# Designing a nanobody against a SecDF P1 head subdomain protein

The starting design is a nanobody that sits against the strands and loops of a SecDF P1 head subdomain domain-containing protein from Candidimonas. All structures here are computed, so every effect on binding is a prediction, not a measurement.

Target sequence: MATIVEFRLAQAQPANNLMPLPIGKRLFYYFPVPVLTGADLDWAVPRKTGQGQPFVHIKFNQKGAQRLAELTQRNKGRWLLITVNGNLEAGPRIGDPIDNGIIDMATNTDSEAARFAGELNGSVHRETSLR

Starting nanobody: QVQLQESGGGLVQAGGSLRLSCAASGRTFSDSAMGWFRQAPGKEREFVATVGRDDNLTVYADFVKGRFTLSRDNAKNMVYLQMNSLKPEDTAVYYCGAYDAEYGDDIRVRSYYWGQGTQVTVSS

Folding the sequences together gives this model.
Amino acid sequence: MATIVEFRLAQAQPANNLMPLPIGKRLFYYFPVPVLTGADLDWAVPRKTGQGQPFVHIKFNQKGAQRLAELTQRNKGRWLLITVNGNLEAGPRIGDPIDNGIIDMATNTDSEAARFAGELNGSVHRETSLR
Amino acid sequence: QVQLQESGGGLVQAGGSLRLSCAASGRTFSDSAMGWFRQAPGKEREFVATVGRDDNLTVYADFVKGRFTLSRDNAKNMVYLQMNSLKPEDTAVYYCGAYDAEYGDDIRVRSYYWGQGTQVTVSS
Repeated sequence: MATIVEFRLAQAQPANNLMPLPIGKRLFYYFPVPVLTGADLDWAVPRKTGQGQPFVHIKFNQKGAQRLAELTQRNKGRWLLITVNGNLEAGPRIGDPIDNGIIDMATNTDSEAARFAGELNGSVHRETSLR
Repeated sequence: QVQLQESGGGLVQAGGSLRLSCAASGRTFSDSAMGWFRQAPGKEREFVATVGRDDNLTVYADFVKGRFTLSRDNAKNMVYLQMNSLKPEDTAVYYCGAYDAEYGDDIRVRSYYWGQGTQVTVSS
């Protein structure tokens, strides 16, 4: 069973062809076509800052990094919703353009970082032994 | 833990009606809105309607076009989806669910809750 990871743009304002999604106590509106998928990822690892803040360090492959740079240049202020098998896991807000192919996504706990990194890595195509 | 259970699905002919129910038990979602979602075979789960808790937020997906109506019985901790003028394309498993999240600049999902789903089948 392959893990399906998808990245979608979202905003706080409704617009035509955007899908509503209640997250917590608020409504967000997302573009239904993913802008990135697990095929754009290289790997992810859980890490902590020097102050102990857990996060996931997400590395995109070469093509994914180019797509990430283009979309972040054009979508400042939007969110990049990340779903795993259809369930929302995270939504980093797009600030400055990302041109190094890396998203660092803060999590609330070390366990959440480890779990999320594991899910992201499960979406990367891996060579299957043919023996 | 919060438990969600859907009921009221079934087989109905096009043009017919069904009423779905969502029972919530366990600890209350603090400020989270609940939503109705559906998933047809081979398709992604899609939003149908939301029931706001504190904001009286009610939003329907565009495809609903006035055919579905939300209602709520707070005494019984129940949410209902009245589905009228059903079409074959409404065939799906219907879920009630919610995302519990924190905000700052980023959205950080703490947990999500889904019921097991109830099948709605609309024959032509």

Numbering is sequential along each chain. The nanobody's CDR3 loop covers much of the site: Tyr99 lies against target Leu21, Ile23 and Leu88, Tyr103 against Arg26 and Phe28, and Ile107 against Ile23, Phe28, Trp79 and Gly91. CDR1, CDR2 and framework residues line the target's stretch from Pro20 to Leu27. Each trial adds nanobody mutations to the baseline, the best design so far.

1. What does Y99P/Y103L/Y112R do in CDR3? It brings a large predicted loss. The original tyrosines hydrogen-bond to the target backbone or rest on target Asn87, but the variant has no reliable pose, so the loss cannot be traced to particular contacts.

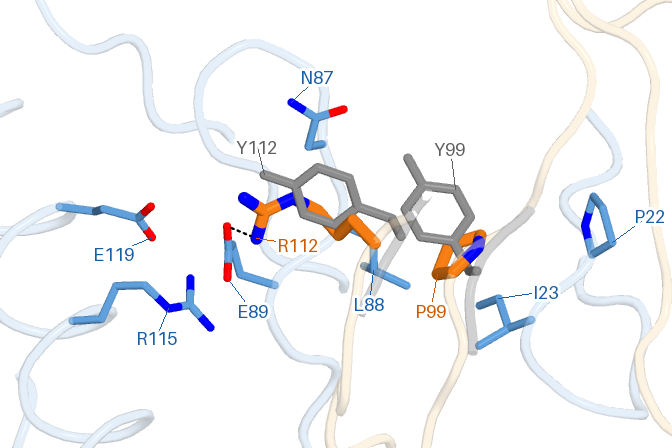
Y99P and Y112R near target Ile23, Asn87 and Leu88, with old side chains in gray, new ones in orange and target residues in blue. Each close-up shows one of several predicted models, with close polar atoms joined by dashes; the text goes by what most predictions agree on, which may be fewer bonds.

2. How does D31N/Y99I/Y103F fare? It comes out far behind in the prediction. Ile99 keeps the hydrophobic contacts and the backbone bond to target Gly24, but has no hydroxyl for the backbone of Leu88. Phe103 likewise gives up bonds to the target's Ile23 and Lys25 backbone, and Asn31 only grazes Lys25. The combined loss of polar contacts may be responsible.

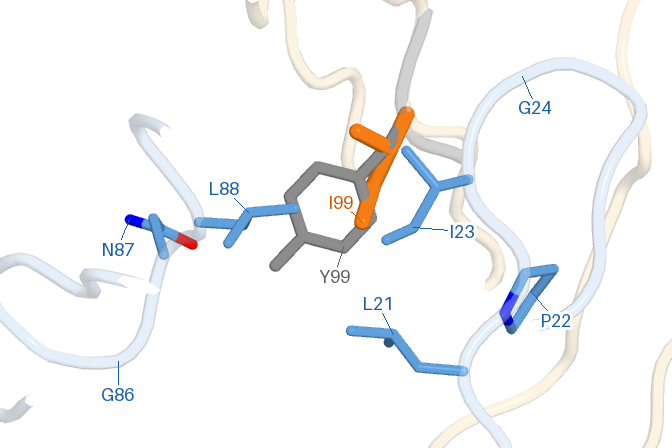
Y99I beside target Leu21, Ile23 and Leu88.

3. What happens with D31N/G52F/D54E? This is a predicted gain and becomes the baseline. In CDR2, where neither old residue held a steady contact, Phe52 lays its ring against target Lys25, Arg26 and Leu27, and the longer Glu54 forms a salt bridge with Lys25. Asn31 again only grazes that lysine. The added surface and charge pairing plausibly outweigh contacts lost by nanobody Ala33 and Tyr103.

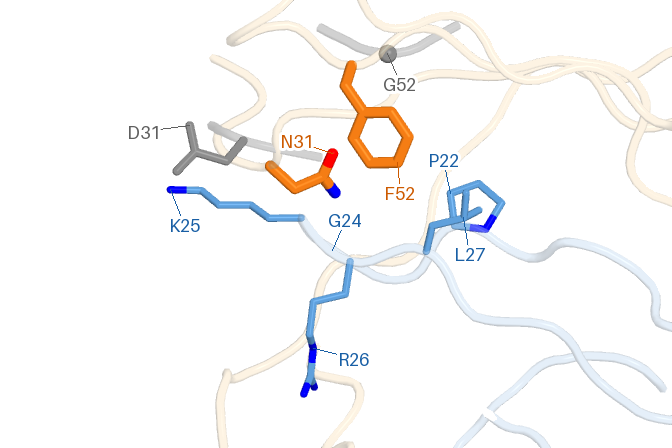
G52F and D31N beside target Lys25, Arg26 and Leu27.

4. Where does A33N/Y103F leave the design? The pair is expected to enhance affinity and is carried forward. Ala33 hardly reached the target, whereas the Asn33 amide hydrogen-bonds to the backbone of target Gly24. Tyr103 had been left touching only Arg26, and Phe103 adds the hydrophobic Ile23 and Phe28. Y103F also appeared in trial 2, so its value may depend on its companions.

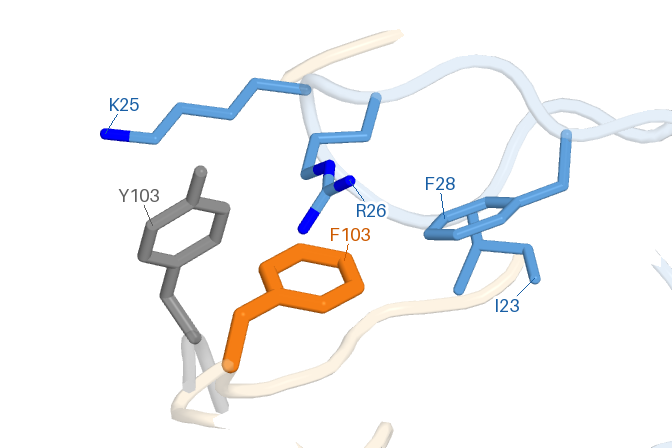
Y103F with target Ile23, Arg26 and Phe28.

5. What is the effect of F103I/D105W/V109W? The variant is expected to be a much weaker binder, and no dependable pose emerges. It removes the ring lying against target Phe28 and puts bulky tryptophans where smaller residues met Trp79, Leu88 and Glu89. Crowding is a possible cause.

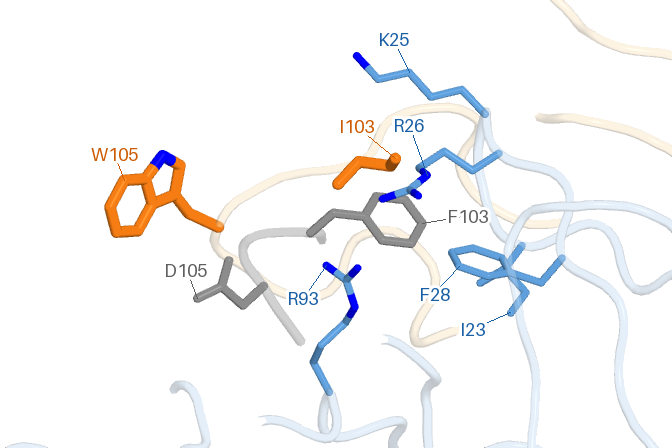
F103I and D105W, laid onto the earlier design's pose, near target Ile23, Phe28 and Arg93.

6. How does Y99R/D106Y/Y112I compare? The predicted loss is large, again without a trustworthy pose. In the baseline, Tyr99 occupies a hydrophobic patch, Asp106 bonds to the backbone of target Arg93, and Tyr112 bonds to Glu89. The replacements change the chemistry at all these sites, and their effects cannot be separated.

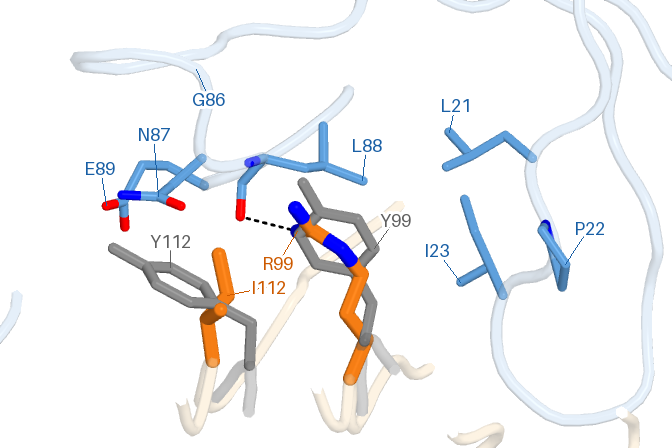
Y99R and Y112I near target Leu21, Ile23, Asn87 and Glu89.

7. What follows from R53I/T58I/E102D? It comes out ahead in the prediction and is the new baseline. Glu102 had no steady partner, while the shorter Asp102 hydrogen-bonds to target Asn108. Positions 53 and 58 in CDR2 make no lasting contact before or after. The new bond is a plausible contributor, though indirect effects of the isoleucines remain possible.

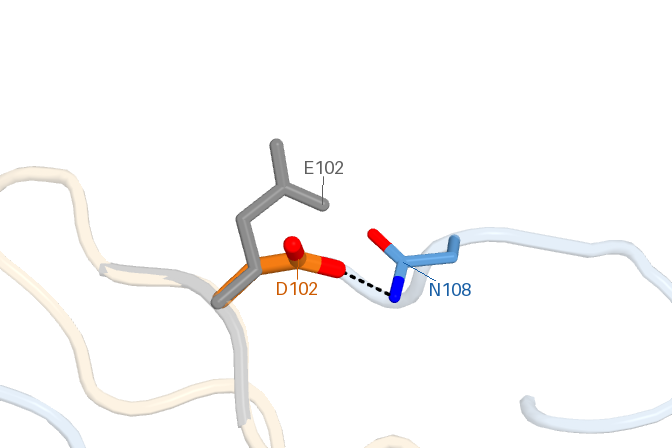
E102D beside target Asn108.

8. What does M34I/Y99I/Y112V do? Predicted binding is essentially unchanged, and the baseline stays. Ile99 keeps target Leu21, Ile23 and the backbone bond to Gly24 but loses Asn87 and Leu88. Val112 gives up Asn87 and Glu89, and position 34 remains off the interface. The contacts do not explain why these losses are tolerated.

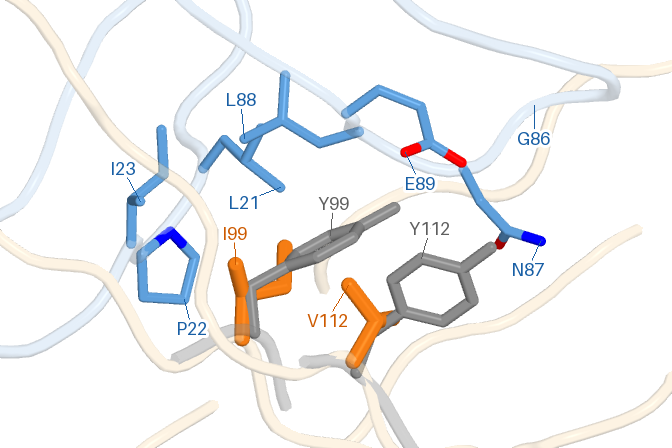
Y99I and Y112V near target Leu21, Ile23, Asn87 and Glu89.

9. How does T28L/L57R/Y112V turn out? It is expected to reduce affinity sharply. Val112 loses touch with the target, and position 28 in CDR1 remains out of contact. Arg57 gains a bond to the backbone of target Lys25, while nanobody Phe52 leaves Leu27. Because trial 8 tolerated Y112V, the other mutations may matter, perhaps by adding positive charge near target Lys25 and Arg26.

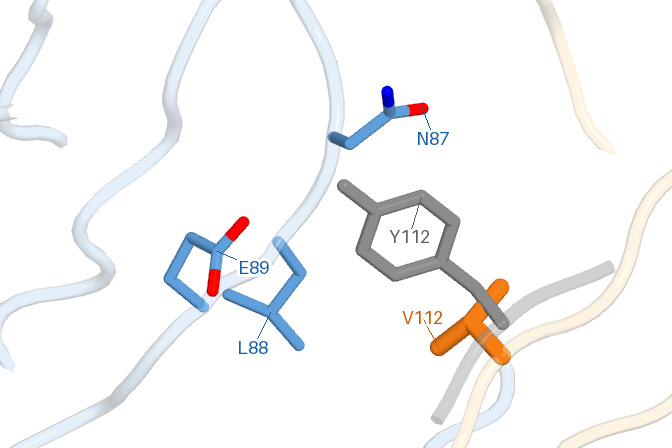
Y112V beside target Asn87, Leu88 and Glu89.

10. What about Y99R/S111G/Y112T? This gives a predicted loss. Arg99 still contacts target Ile23 and Leu88 and keeps the backbone bond to Gly24, but loses Leu21, Asn87 and the bond to Leu88. A charged side chain probably suits this hydrophobic patch poorly. Thr112 only brushes Leu88, position 111 stays out of contact, and nanobody Asp102 loses its bond to Asn108.

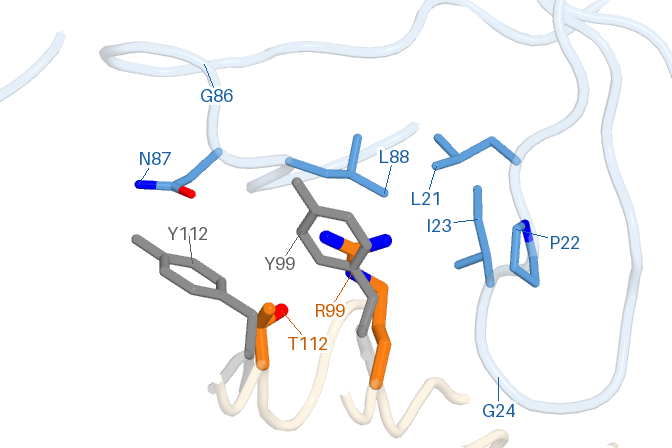
Y99R and Y112T near target Leu21, Ile23, Asn87 and Leu88.

11. What changes with N33S/Y99R/Y112T? The design falls far behind the baseline in the prediction. Ser33 still bonds to target Gly24 but no longer rests on Pro22. Arg99 bonds to the backbone of Pro22, giving up its bonds to Gly24 and Leu88, and Thr112 again misses Asn87 and Glu89. The new hydrogen bonds apparently fail to make up for what is lost.

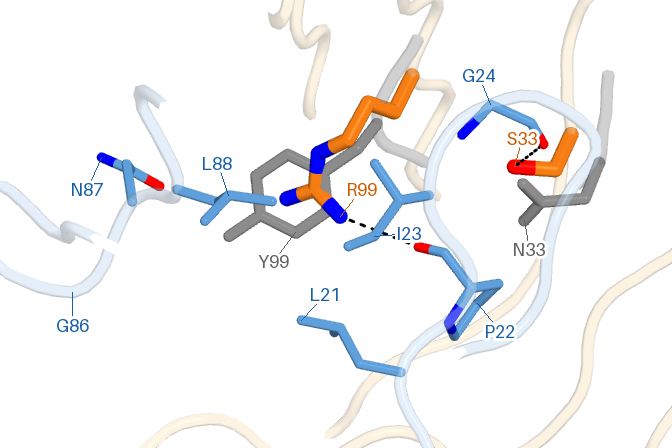
Y99R and N33S near target Pro22, Ile23 and Gly24.

12. How does Y99V/D100N/Y112W perform? It is expected to be a far weaker binder. Val99 keeps only the backbone bond to target Gly24. Trp112 preserves contact with Asn87 and a bond to Glu89, and Asn100 grazes Gly24 just as the aspartate did. The likeliest explanation is that valine is too short to cover the hydrophobic patch.

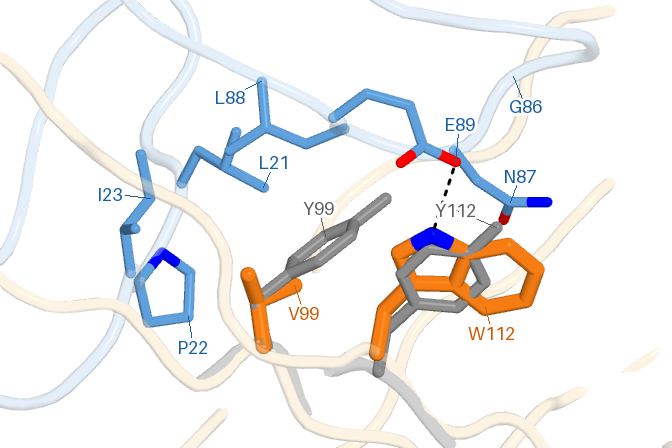
Y99V and Y112W near target Leu21, Ile23, Asn87 and Glu89.

13. What comes of T28L/Y99I? The result is a large predicted loss. Ile99 now touches only target Pro22, abandoning the tyrosine's packing and hydrogen bonds, and framework Arg45 loses its bond to target Asn87. Leu28 makes no steady contact. Compared with trial 8, this suggests that isoleucine holds the patch only in some sequence contexts.

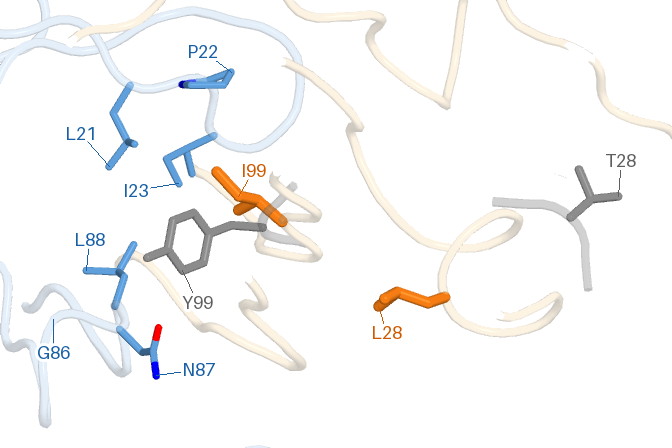
Y99I and T28L, with target Leu21, Pro22, Ile23 and Leu88.

14. What does F52G/Y99R/Y112T bring? A steep drop in affinity is expected. Gly52 has no ring to cover target Pro22 and Lys25 through Leu27, Arg99 retains only Leu88, and Thr112 has no steady partner. The loss exceeds that of trial 10, which shares Y99R/Y112T, consistent with a useful role for Phe52, although position 111 also differs.

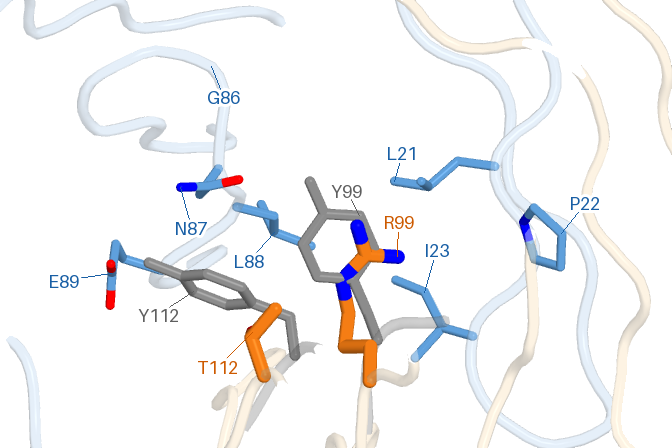
Y99R and Y112T near target Ile23, Asn87, Leu88 and Glu89.

15. Where does Y99L/I107T/V109L land? It comes out far behind in the prediction, and the pose shifts. Leu99 keeps only target Ile23. The smaller, polar Thr107 loses Ile23, Phe28, Trp79 and the packing and backbone bond at Gly91. Leu109 leaves Leu88 and reaches toward target Ala106, Thr107, Glu112 and Phe116. Weakened hydrophobic anchoring probably lets CDR3 slide.

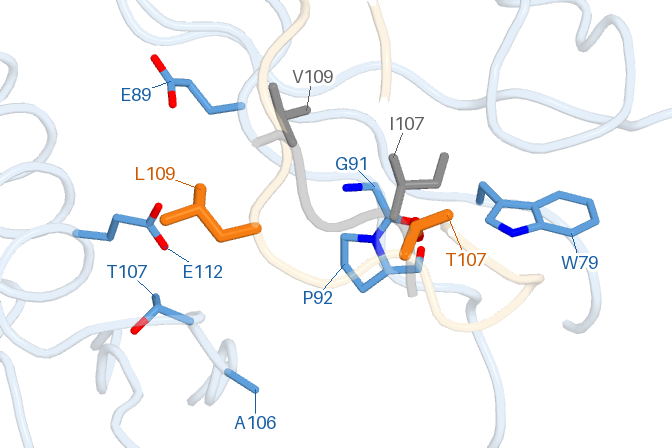
I107T and V109L near target Trp79, Gly91, Ala106 and Glu112.

The best design is that of trial 7, carrying D31N/A33N/G52F/R53I/D54E/T58I/E102D/Y103F. It is expected to be a much stronger binder than the start, and its interface is modelled with confidence.

Final nanobody: QVQLQESGGGLVQAGGSLRLSCAASGRTFSNSNMGWFRQAPGKEREFVATVFIEDNLIVYADFVKGRFTLSRDNAKNMVYLQMNSLKPEDTAVYYCGAYDADFGDDIRVRSYYWGQGTQVTVSS

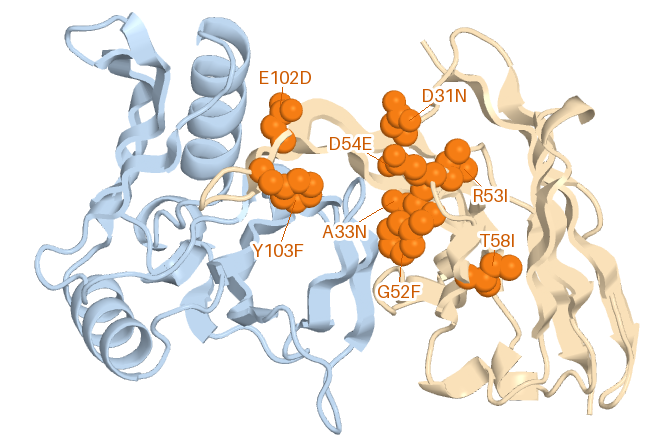
The final complex, with the target in pale blue, the nanobody in pale orange and side chains that differ from the start as orange spheres.

The predictions favor a binder that covers the target's hydrophobic strands and hydrogen-bonds to exposed backbone nearby. In CDR3, that means Tyr99 across target Leu21, Ile23 and Leu88, Phe103 against Ile23 and Phe28, and a hydrophobic Ile107 beside Trp79 and Gly91. A large aromatic with a hydrogen-bond donor at nanobody position 112 reaches target Asn87 and Glu89, and Asp102 reaches Asn108. Along the target's Gly24–Lys25 loop, the favored nanobody residues are Asn33 for the backbone, an aromatic at 52 and an acid at 54 to pair with Lys25.

The predictions disfavor arginine or proline at nanobody position 99, and smaller aliphatic residues there are unreliable: only one such variant, with isoleucine, held level. Threonine at 107 and tryptophans at 105 and 109 also accompany large predicted losses. Every trial combines mutations, so these preferences are inferences from combinations.